# Minibinder designs against a phage regulatory CII family protein

The target was a phage regulatory CII family protein from Bradyrhizobium.

Target sequence: MGEHFKKEAKRLVKHAIQRAGGQHAVSGLTGVDTSQLSRWGNEDDDERHITLYRAMEIDEAADDAILKGWARRRGAELVFRDRADESAENFHKLAAHAAKAHGDFVSMAHEAAADGVCTNLEERELSAKKHSHDEASDKLFAAVTRMNAGH

Starting binder sequence: SDYIITVRWDPEGRAVIVTVVSEDGTVEQTVLADATDEEVEDIIRALPSDIVDDELKLLLLYAARRMLYPHQ

Predicted starting complex, target first:
């Protein structure tokens, strides 16, 4: 495992801690002191590394930033498919997610076509973004149609 | 991406379904909602190592456990 992997893992942890509200918020959630959290996210610290259990605890508050970054580093597209909750609050989350997934897909398409050549790798990445967009769109559509079932 | 990992909840079976699609093949496992932590680990570790190496098994274990607990 190379030096780039160690530094990447540390950056993911630091990023996840910030997304979860910072060291003090994460310390309150996990019971881990802020000095230990700082060392887990410090690229220059070779002695202290986060455990899987602690990564999962932080990710609950960080929109899975560690899990998503780990999957990307491993070359894996990670897709979660839940049964949708039908509440109005869930609709707003689904709508926001669909908008983002659409924008990400369009941005990737622009990037892949920028020089007039789409590589095999770019095509695979674009296909993954299309899948994510299609899934988000399907979830939103299902949520909207269930809201209209009584009309 | 070299892999497409799908983690989905099956409400009828009360289970998490984990699917890995790669150039070398597609594998799938079912993890029941009431599985113990040891059972979840055993199920993921049973995936064929020529398709799912040890690091990827840890990633799948993370993803499966994330789905087994309440999702926000």
């Amino acid at each position: 495992m190379g030096e780039h992997f160690k530094k990447e893992a540390k950056r993911l942890v630091k990023h996840a801690i910030q997304r979860a509200g910072g060291q003090h918020a994460v310390s309150g959630l996990t019971g881990v002191d802020t000095s230990q959290l700082s060392r887990w996210g410090n690229e220059d610290d070779d002695e202290r590394h986060i455990t899987l259990y602690r990564a999962m605890e932080i990710d609950e508050a960080a929109d899975d930033a560690i899990l998503k970054g780990w999957a990307r580093r491993r070359g894996a597209e990670l897709v979660f498919r839940d049964r949708a909750d039908e509440s109005a609050e869930n609709f707003h989350k689904l709508a926001a997610h669909a908008a983002k997934a659409h924008g990400d897909f369009v941005s990737m398409a622009h990037e892949a076509a920028a020089d007039g050549v789409c590589t095999n790798l770019e095509e695979r990445e674009l296909s993954a973004k299309k899948h994510s967009h299609d899934e988000a769109s399907d979830k939103l559509f299902a949520a909207v149609t269930r809201m209209n079932a009584g009309h | 991406s070299d892999y497409i990992i799908t983690v989905r909840w099956d409400p009828e079976g009360r289970a998490v379904i984990v699917t890995v699609v790669s150039e070398d093949g597609t594998v799938e496992q079912t993890v029941l909602a009431d599985a113990t932590d040891e059972e979840v680990e055993d199920i993921i570790r049973a995936l064929p190592s020529d398709i799912v190496d040890d690091e990827l098994k840890l990633l799948l274990l993370y993803a499966a456990r994330r789905m087994l607990y309440p999702h926000q």

All structures and effects on binding are computed estimates, presumably reasonable but never measured.

## Design 1

The starting binder, the first baseline, received Y to R at position 3 and Y to F at position 62. The pair was predicted to be strongly deleterious, and no reliable complex emerged. Binder Y3 had paired its backbone with target G75 and E77 and rested against A76. Binder Y62, on the second helix, had nestled among target L52, A55, M56, L67 and W70, hydrogen bonding to D59 and the A55 backbone. Phenylalanine lacks the hydroxyl for such bonds, though either mutation could have been responsible.

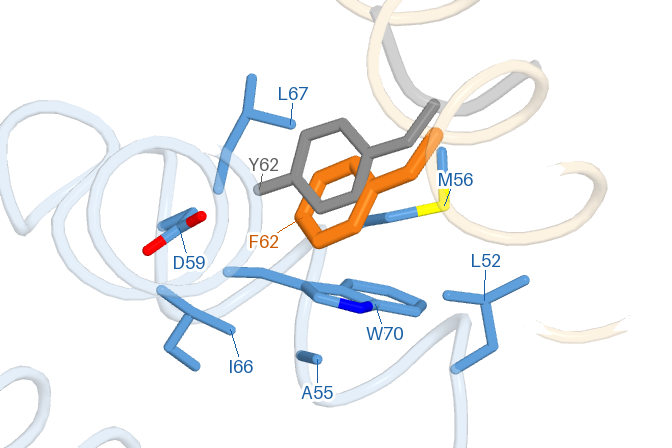
Y to F at position 62, with the old side chain gray, the new one orange and target residues, including M56, D59 and W70, blue. Dashes in these pictures mark polar contacts in a single prediction; the discussion ignores those that don't recur across predictions.

## Design 2

Mutating R to Y at position 65 gave a better predicted binder, which became the baseline. On the second helix, arginine had touched only target M56, whereas tyrosine also reached L52, suggesting that a ring suited this hydrophobic patch. Binder L61 also gained contact with target L52, although binder Y62 lost its bond to the target A55 backbone.

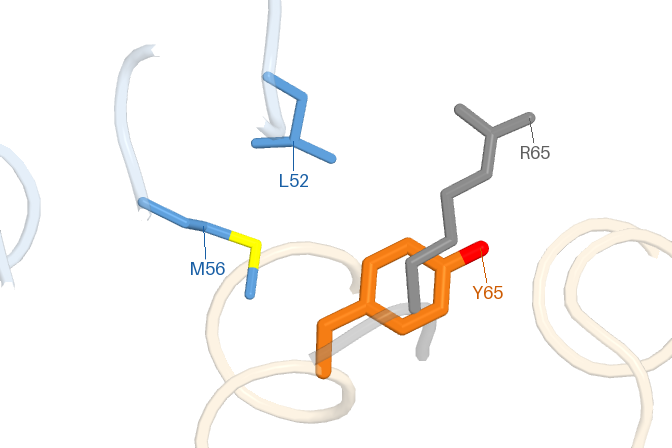
R to Y at position 65, beside target L52 and M56.

## Design 3

L to E at position 61 was predicted to destabilize the complex and was dropped. This helical leucine had leaned on target L52, while glutamate found no lasting partner. A carboxylate was probably a poor match for that nonpolar surface.

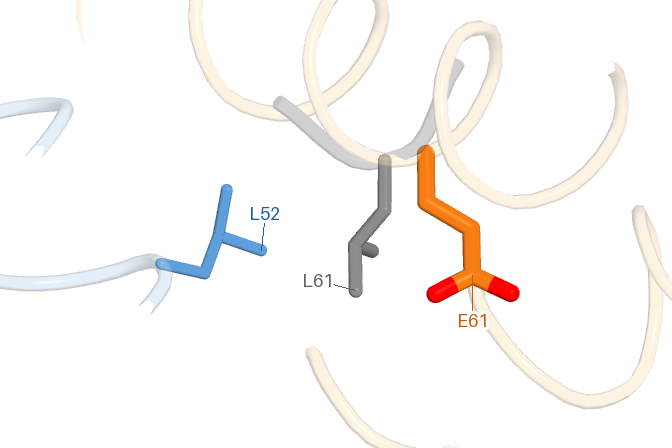
L to E at position 61, near target L52.

## Design 4

A to Q at position 33 and D to E at position 53 together made a far poorer predicted binder, with no dependable placement on the target. Binder A33, in the third strand, had made no steady target contact, while binder D53, in a loop, had formed a salt bridge with target R74. Glutamate keeps the charge but lengthens the reach, which may have mattered, although its effect was not isolated.

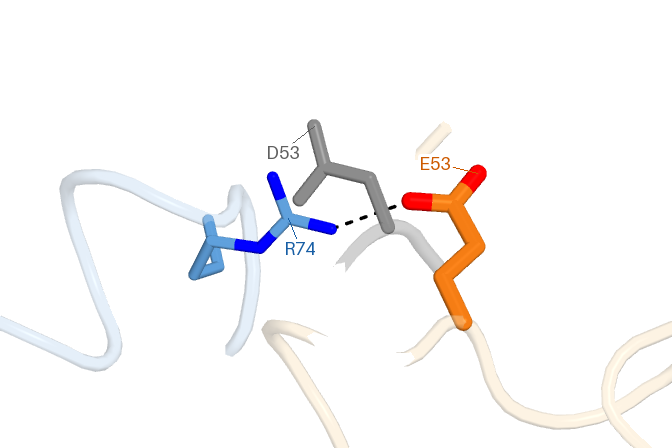
D to E at position 53, with target R74.

## Design 5

Combining I to M at position 5 with L to F at position 59 was predicted to destabilize the complex severely, leaving its arrangement uncertain. Binder I5, in the first strand, had rested against target A76 and L78, and binder L59, in the second helix, against target W70, A71 and R74. Methionine may have supported the strand less well than a branched residue, or phenylalanine may have crowded the target helix.

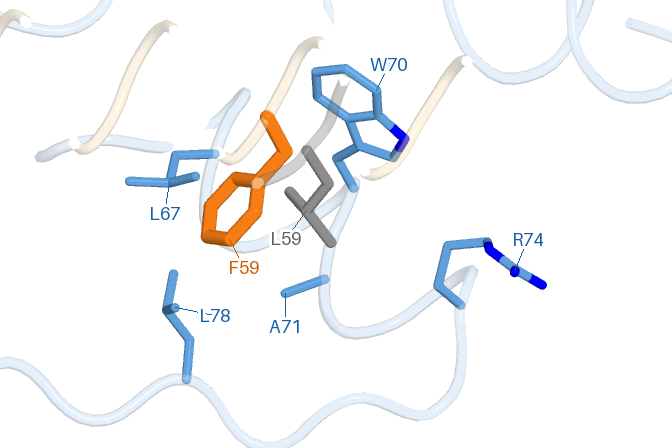
L to F at position 59, overlaid on the baseline pose near target W70, A71 and R74.

## Design 6

On its own, R to S at position 8 was predicted to be highly deleterious. This first-strand residue still touched target R81. Elsewhere, binder Y62 traded packing against target D59 for A55, and binder M67 traded target D82 for F80. These modest rearrangements did not explain so large a decline.

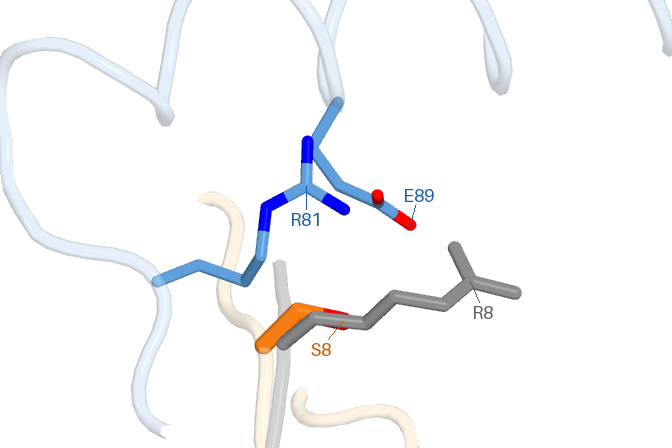
R to S at position 8, with target R81 and E89.

## Design 7

This design carried R to Y at position 14 and R to I at position 66, and was a much poorer predicted binder. Binder Y14, in the second strand, gained a hydrogen bond to target R81. On the helix, binder I66 kept contact with target L67 but lost arginine's salt bridge to D64 and its packing against F80. The binder also shifted: its V7 now paired with target E77, and its D2 and Y3 released target G75, suggesting that the strand had slipped out of register.

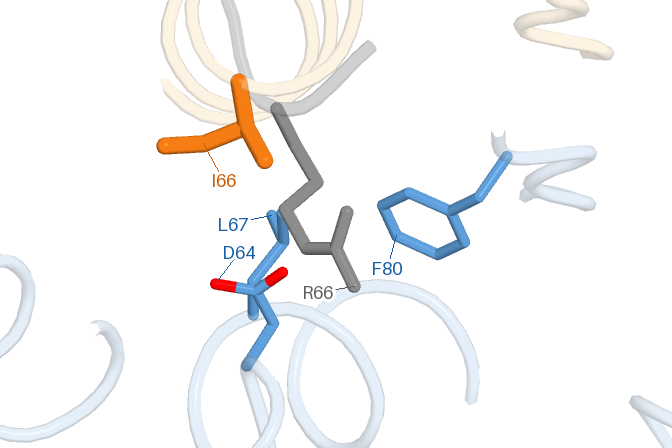
R to I at position 66, among target D64, L67 and F80.

## Design 8

Strong destabilization was predicted for L to D at position 56 together with Y to N at position 62. No trustworthy bound structure resulted. Binder L56 had only grazed target R74, but binder Y62 had spanned target L52, M56, L67 and W70 while bonding to D59. A small, polar asparagine probably could not fill that space, though the aspartate may also have contributed.

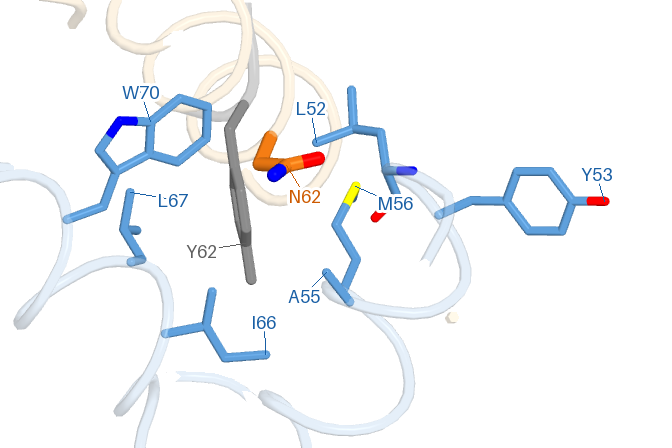
Y to N at position 62, overlaid on the baseline pose among target L52, M56, L67 and W70.

## Design 9

I to V at position 4, paired with R to I at position 66, was predicted to be very deleterious. Valine lost a faint first-strand contact with target E77, and binder I66 again retained only target L67. The strand slid as in design 7, with binder V7 and W9 pairing with target E77 and V79. The shared mutation suggested, without proving it, that binder R66 helped hold the alignment.

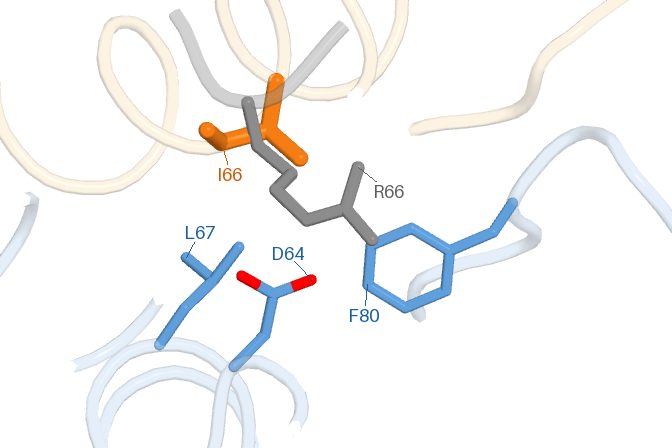
R to I at position 66, facing target D64, L67 and F80.

## Design 10

The single mutation L to E at position 56 yielded a far poorer predicted binder that could not be placed reliably. The leucine's glancing contact with target R74 did not account for this, and an acid might even have seemed suitable there. Leucine may instead have supported the binder's own helix packing.

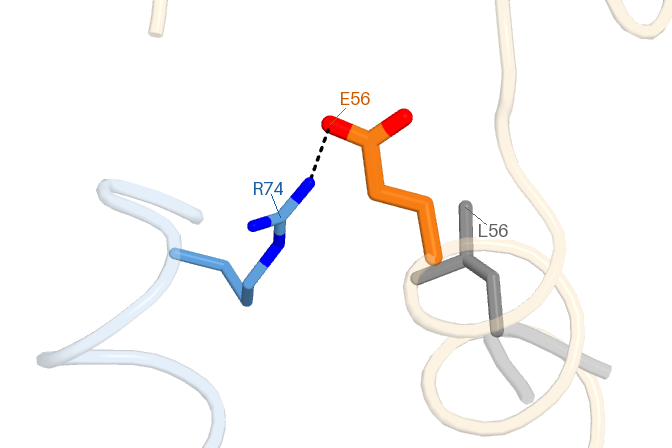
L to E at position 56, near target R74.

## Design 11

V to A at position 52 was predicted to destabilize the complex greatly, and no clear binding mode remained. This binder loop residue had no steady target partner, so the contacts offered no explanation. Valine possibly braced the loop that presented binder D53 to target R74.

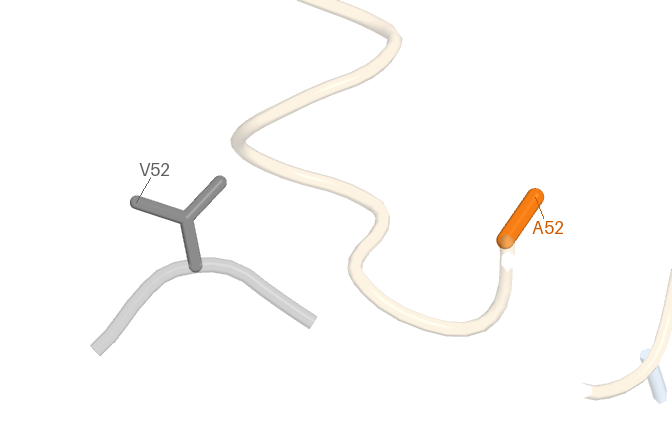
V to A at position 52, with no target residue close enough to draw.

## Design 12

A much poorer predicted binder resulted from A to Y at position 33. Neither residue made lasting contact with the target from the third strand. Small changes elsewhere, including lost packing between binder Y62 and target D59, left the outcome unexplained. The sensitivity of this site was further reason not to blame design 4 on position 53 alone.

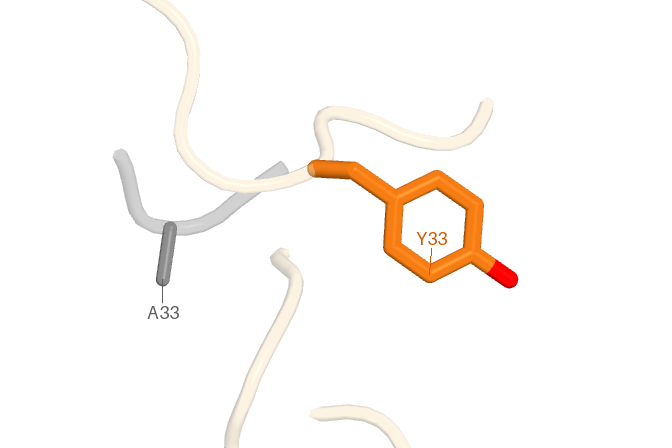
A to Y at position 33, with no target residue within drawing distance.

## Design 13

Changing E to W at position 55 was predicted to be strongly deleterious. From the second helix, glutamate had hydrogen bonded to target W70 and formed a salt bridge with R74. Tryptophan lay against target F5, W70 and R74 but made neither polar interaction. Added bulk apparently could not replace a carboxylate beside this basic patch.

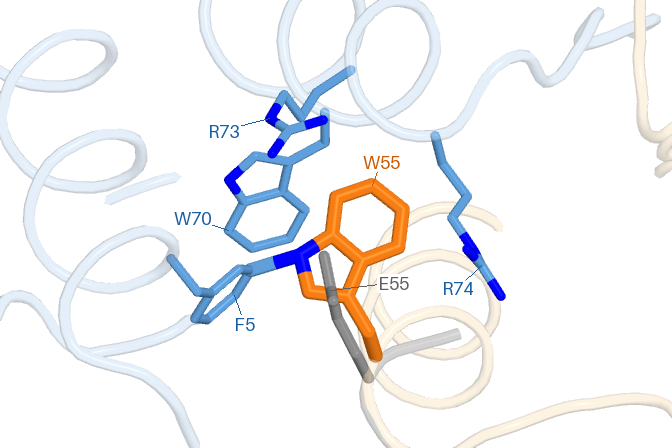
E to W at position 55, with target F5, W70, R73 and R74.

## Design 14

R to E at position 8 and Y to R at position 69 were jointly predicted to be beneficial, and both joined Y65 in the baseline. Where binder R8 had simply lain against the like-charged target R81, E8 formed salt bridges with target R81 and R83. On the helix, binder R69 brushed target Y53 and M56, where tyrosine had made no steady contact. Binder Y3 also gained a hydrogen bond to target R74. Charge pairing at position 8 was a plausible cause, but neither mutation was tried alone.

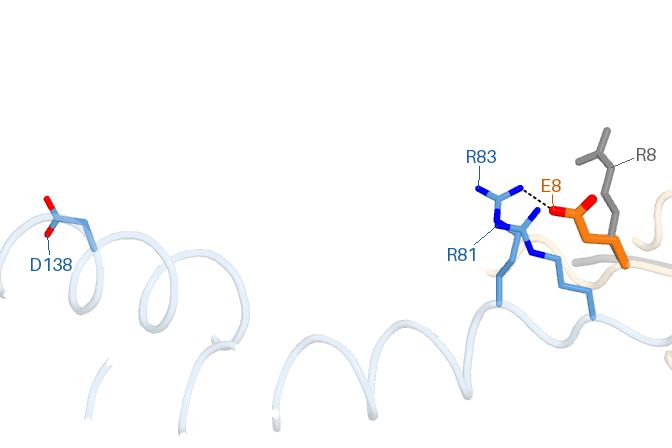
R to E at position 8, with target R81, R83 and D138.

## Design 15

With D to Q at position 2 and L to H at position 59, the complex was predicted to be far less stable than the new baseline, and its geometry was unresolved. Binder D2 had bonded to target G75 through its backbone, which glutamine could in principle also do. Histidine put a polar ring where binder L59 had fitted against target W70, A71 and R74, making it the likelier, though unproven, cause.

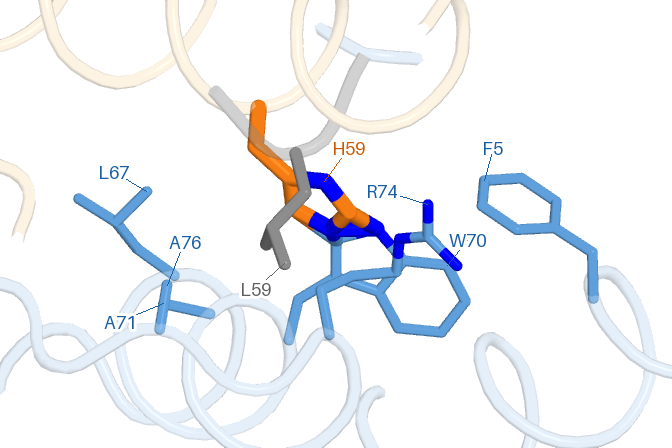
L to H at position 59, among target W70, A71 and R74.

## Design 16

S to T at position 1 plus D to K at position 53 produced a much poorer predicted binder. The terminal residue only skimmed the target around G75 and E77, before and after. Lysine lost the salt bridge to target R74, and binder Y3 also lost hold of that arginine. Repulsion between positive charges was a reasonable explanation, although the mutations were not separated.

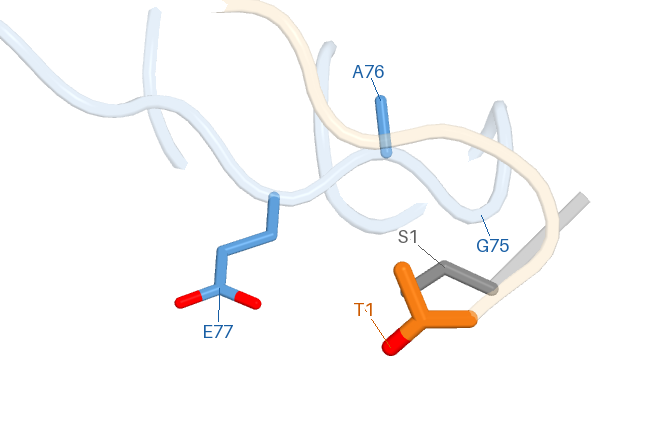
S to T at position 1, beside target G75, A76 and E77.

## Design 17

Introducing A to L at position 63 and R to E at position 66 was predicted to be severely deleterious, with no convincing bound arrangement. Both original helix residues had touched target F80, and binder R66 had bridged to target D64. Leucine may have overfilled the space beside the ring, while glutamate may have repelled the aspartate.

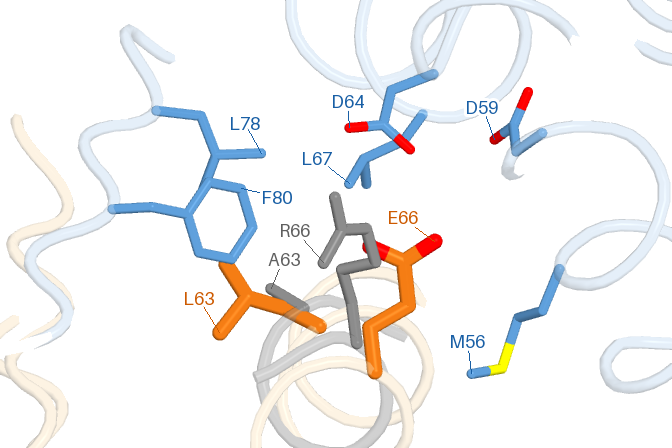
A to L at position 63 and R to E at position 66, overlaid on the baseline pose near target D64, L67 and F80.

## Design 18

D to N at position 53 and L to A at position 59 were predicted to destabilize the complex sharply, and the binder found no well-defined position. Asparagine removed the charge that had paired with target R74, and alanine removed most of the side chain that had met target W70, A71 and R74. Either loss could have loosened the grip on that helix.

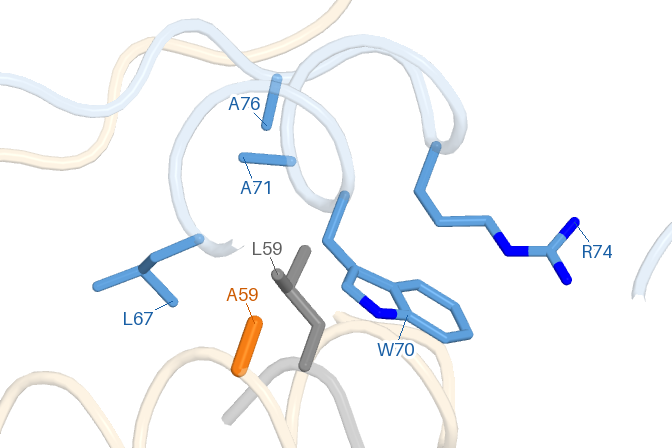
L to A at position 59, with target W70, A71 and R74.

## Overall result and target preferences

Design 14 was the best overall and a far better predicted binder than the start, with a confidently modelled interface. It carried R to E at position 8, R to Y at position 65 and Y to R at position 69.

Final binder sequence: SDYIITVEWDPEGRAVIVTVVSEDGTVEQTVLADATDEEVEDIIRALPSDIVDDELKLLLLYAAYRMLRPHQ

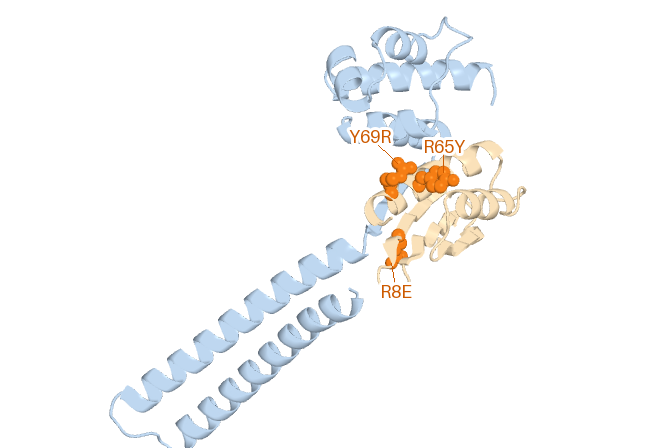
The whole final complex, with the target pale blue, the binder pale orange and side chains that differ from the start as orange spheres.

The predictions favored a binder that gripped with both a strand and a helix. Binder positions 2, 3, 5, 7 and 9 paired backbones with the target from G75 to R83. The helix supplied leucines at 58 and 59 against target W70, tyrosines at 62 and 65 over target L52 and M56, and a small alanine at 63 beside target F80. Complementary charges surrounded this core: binder D53 and E55 met target R74 and R73, binder E8 met target R81 and R83, and binder R66 met target D64.

The predictions disfavored designs that removed or reversed those charges, replaced binder L59 or Y62, or put acids at binder positions 56 and 61, although much of this evidence came from paired mutations. They also favored keeping binder A33 and V52, which were sensitive despite having no steady contact with the target.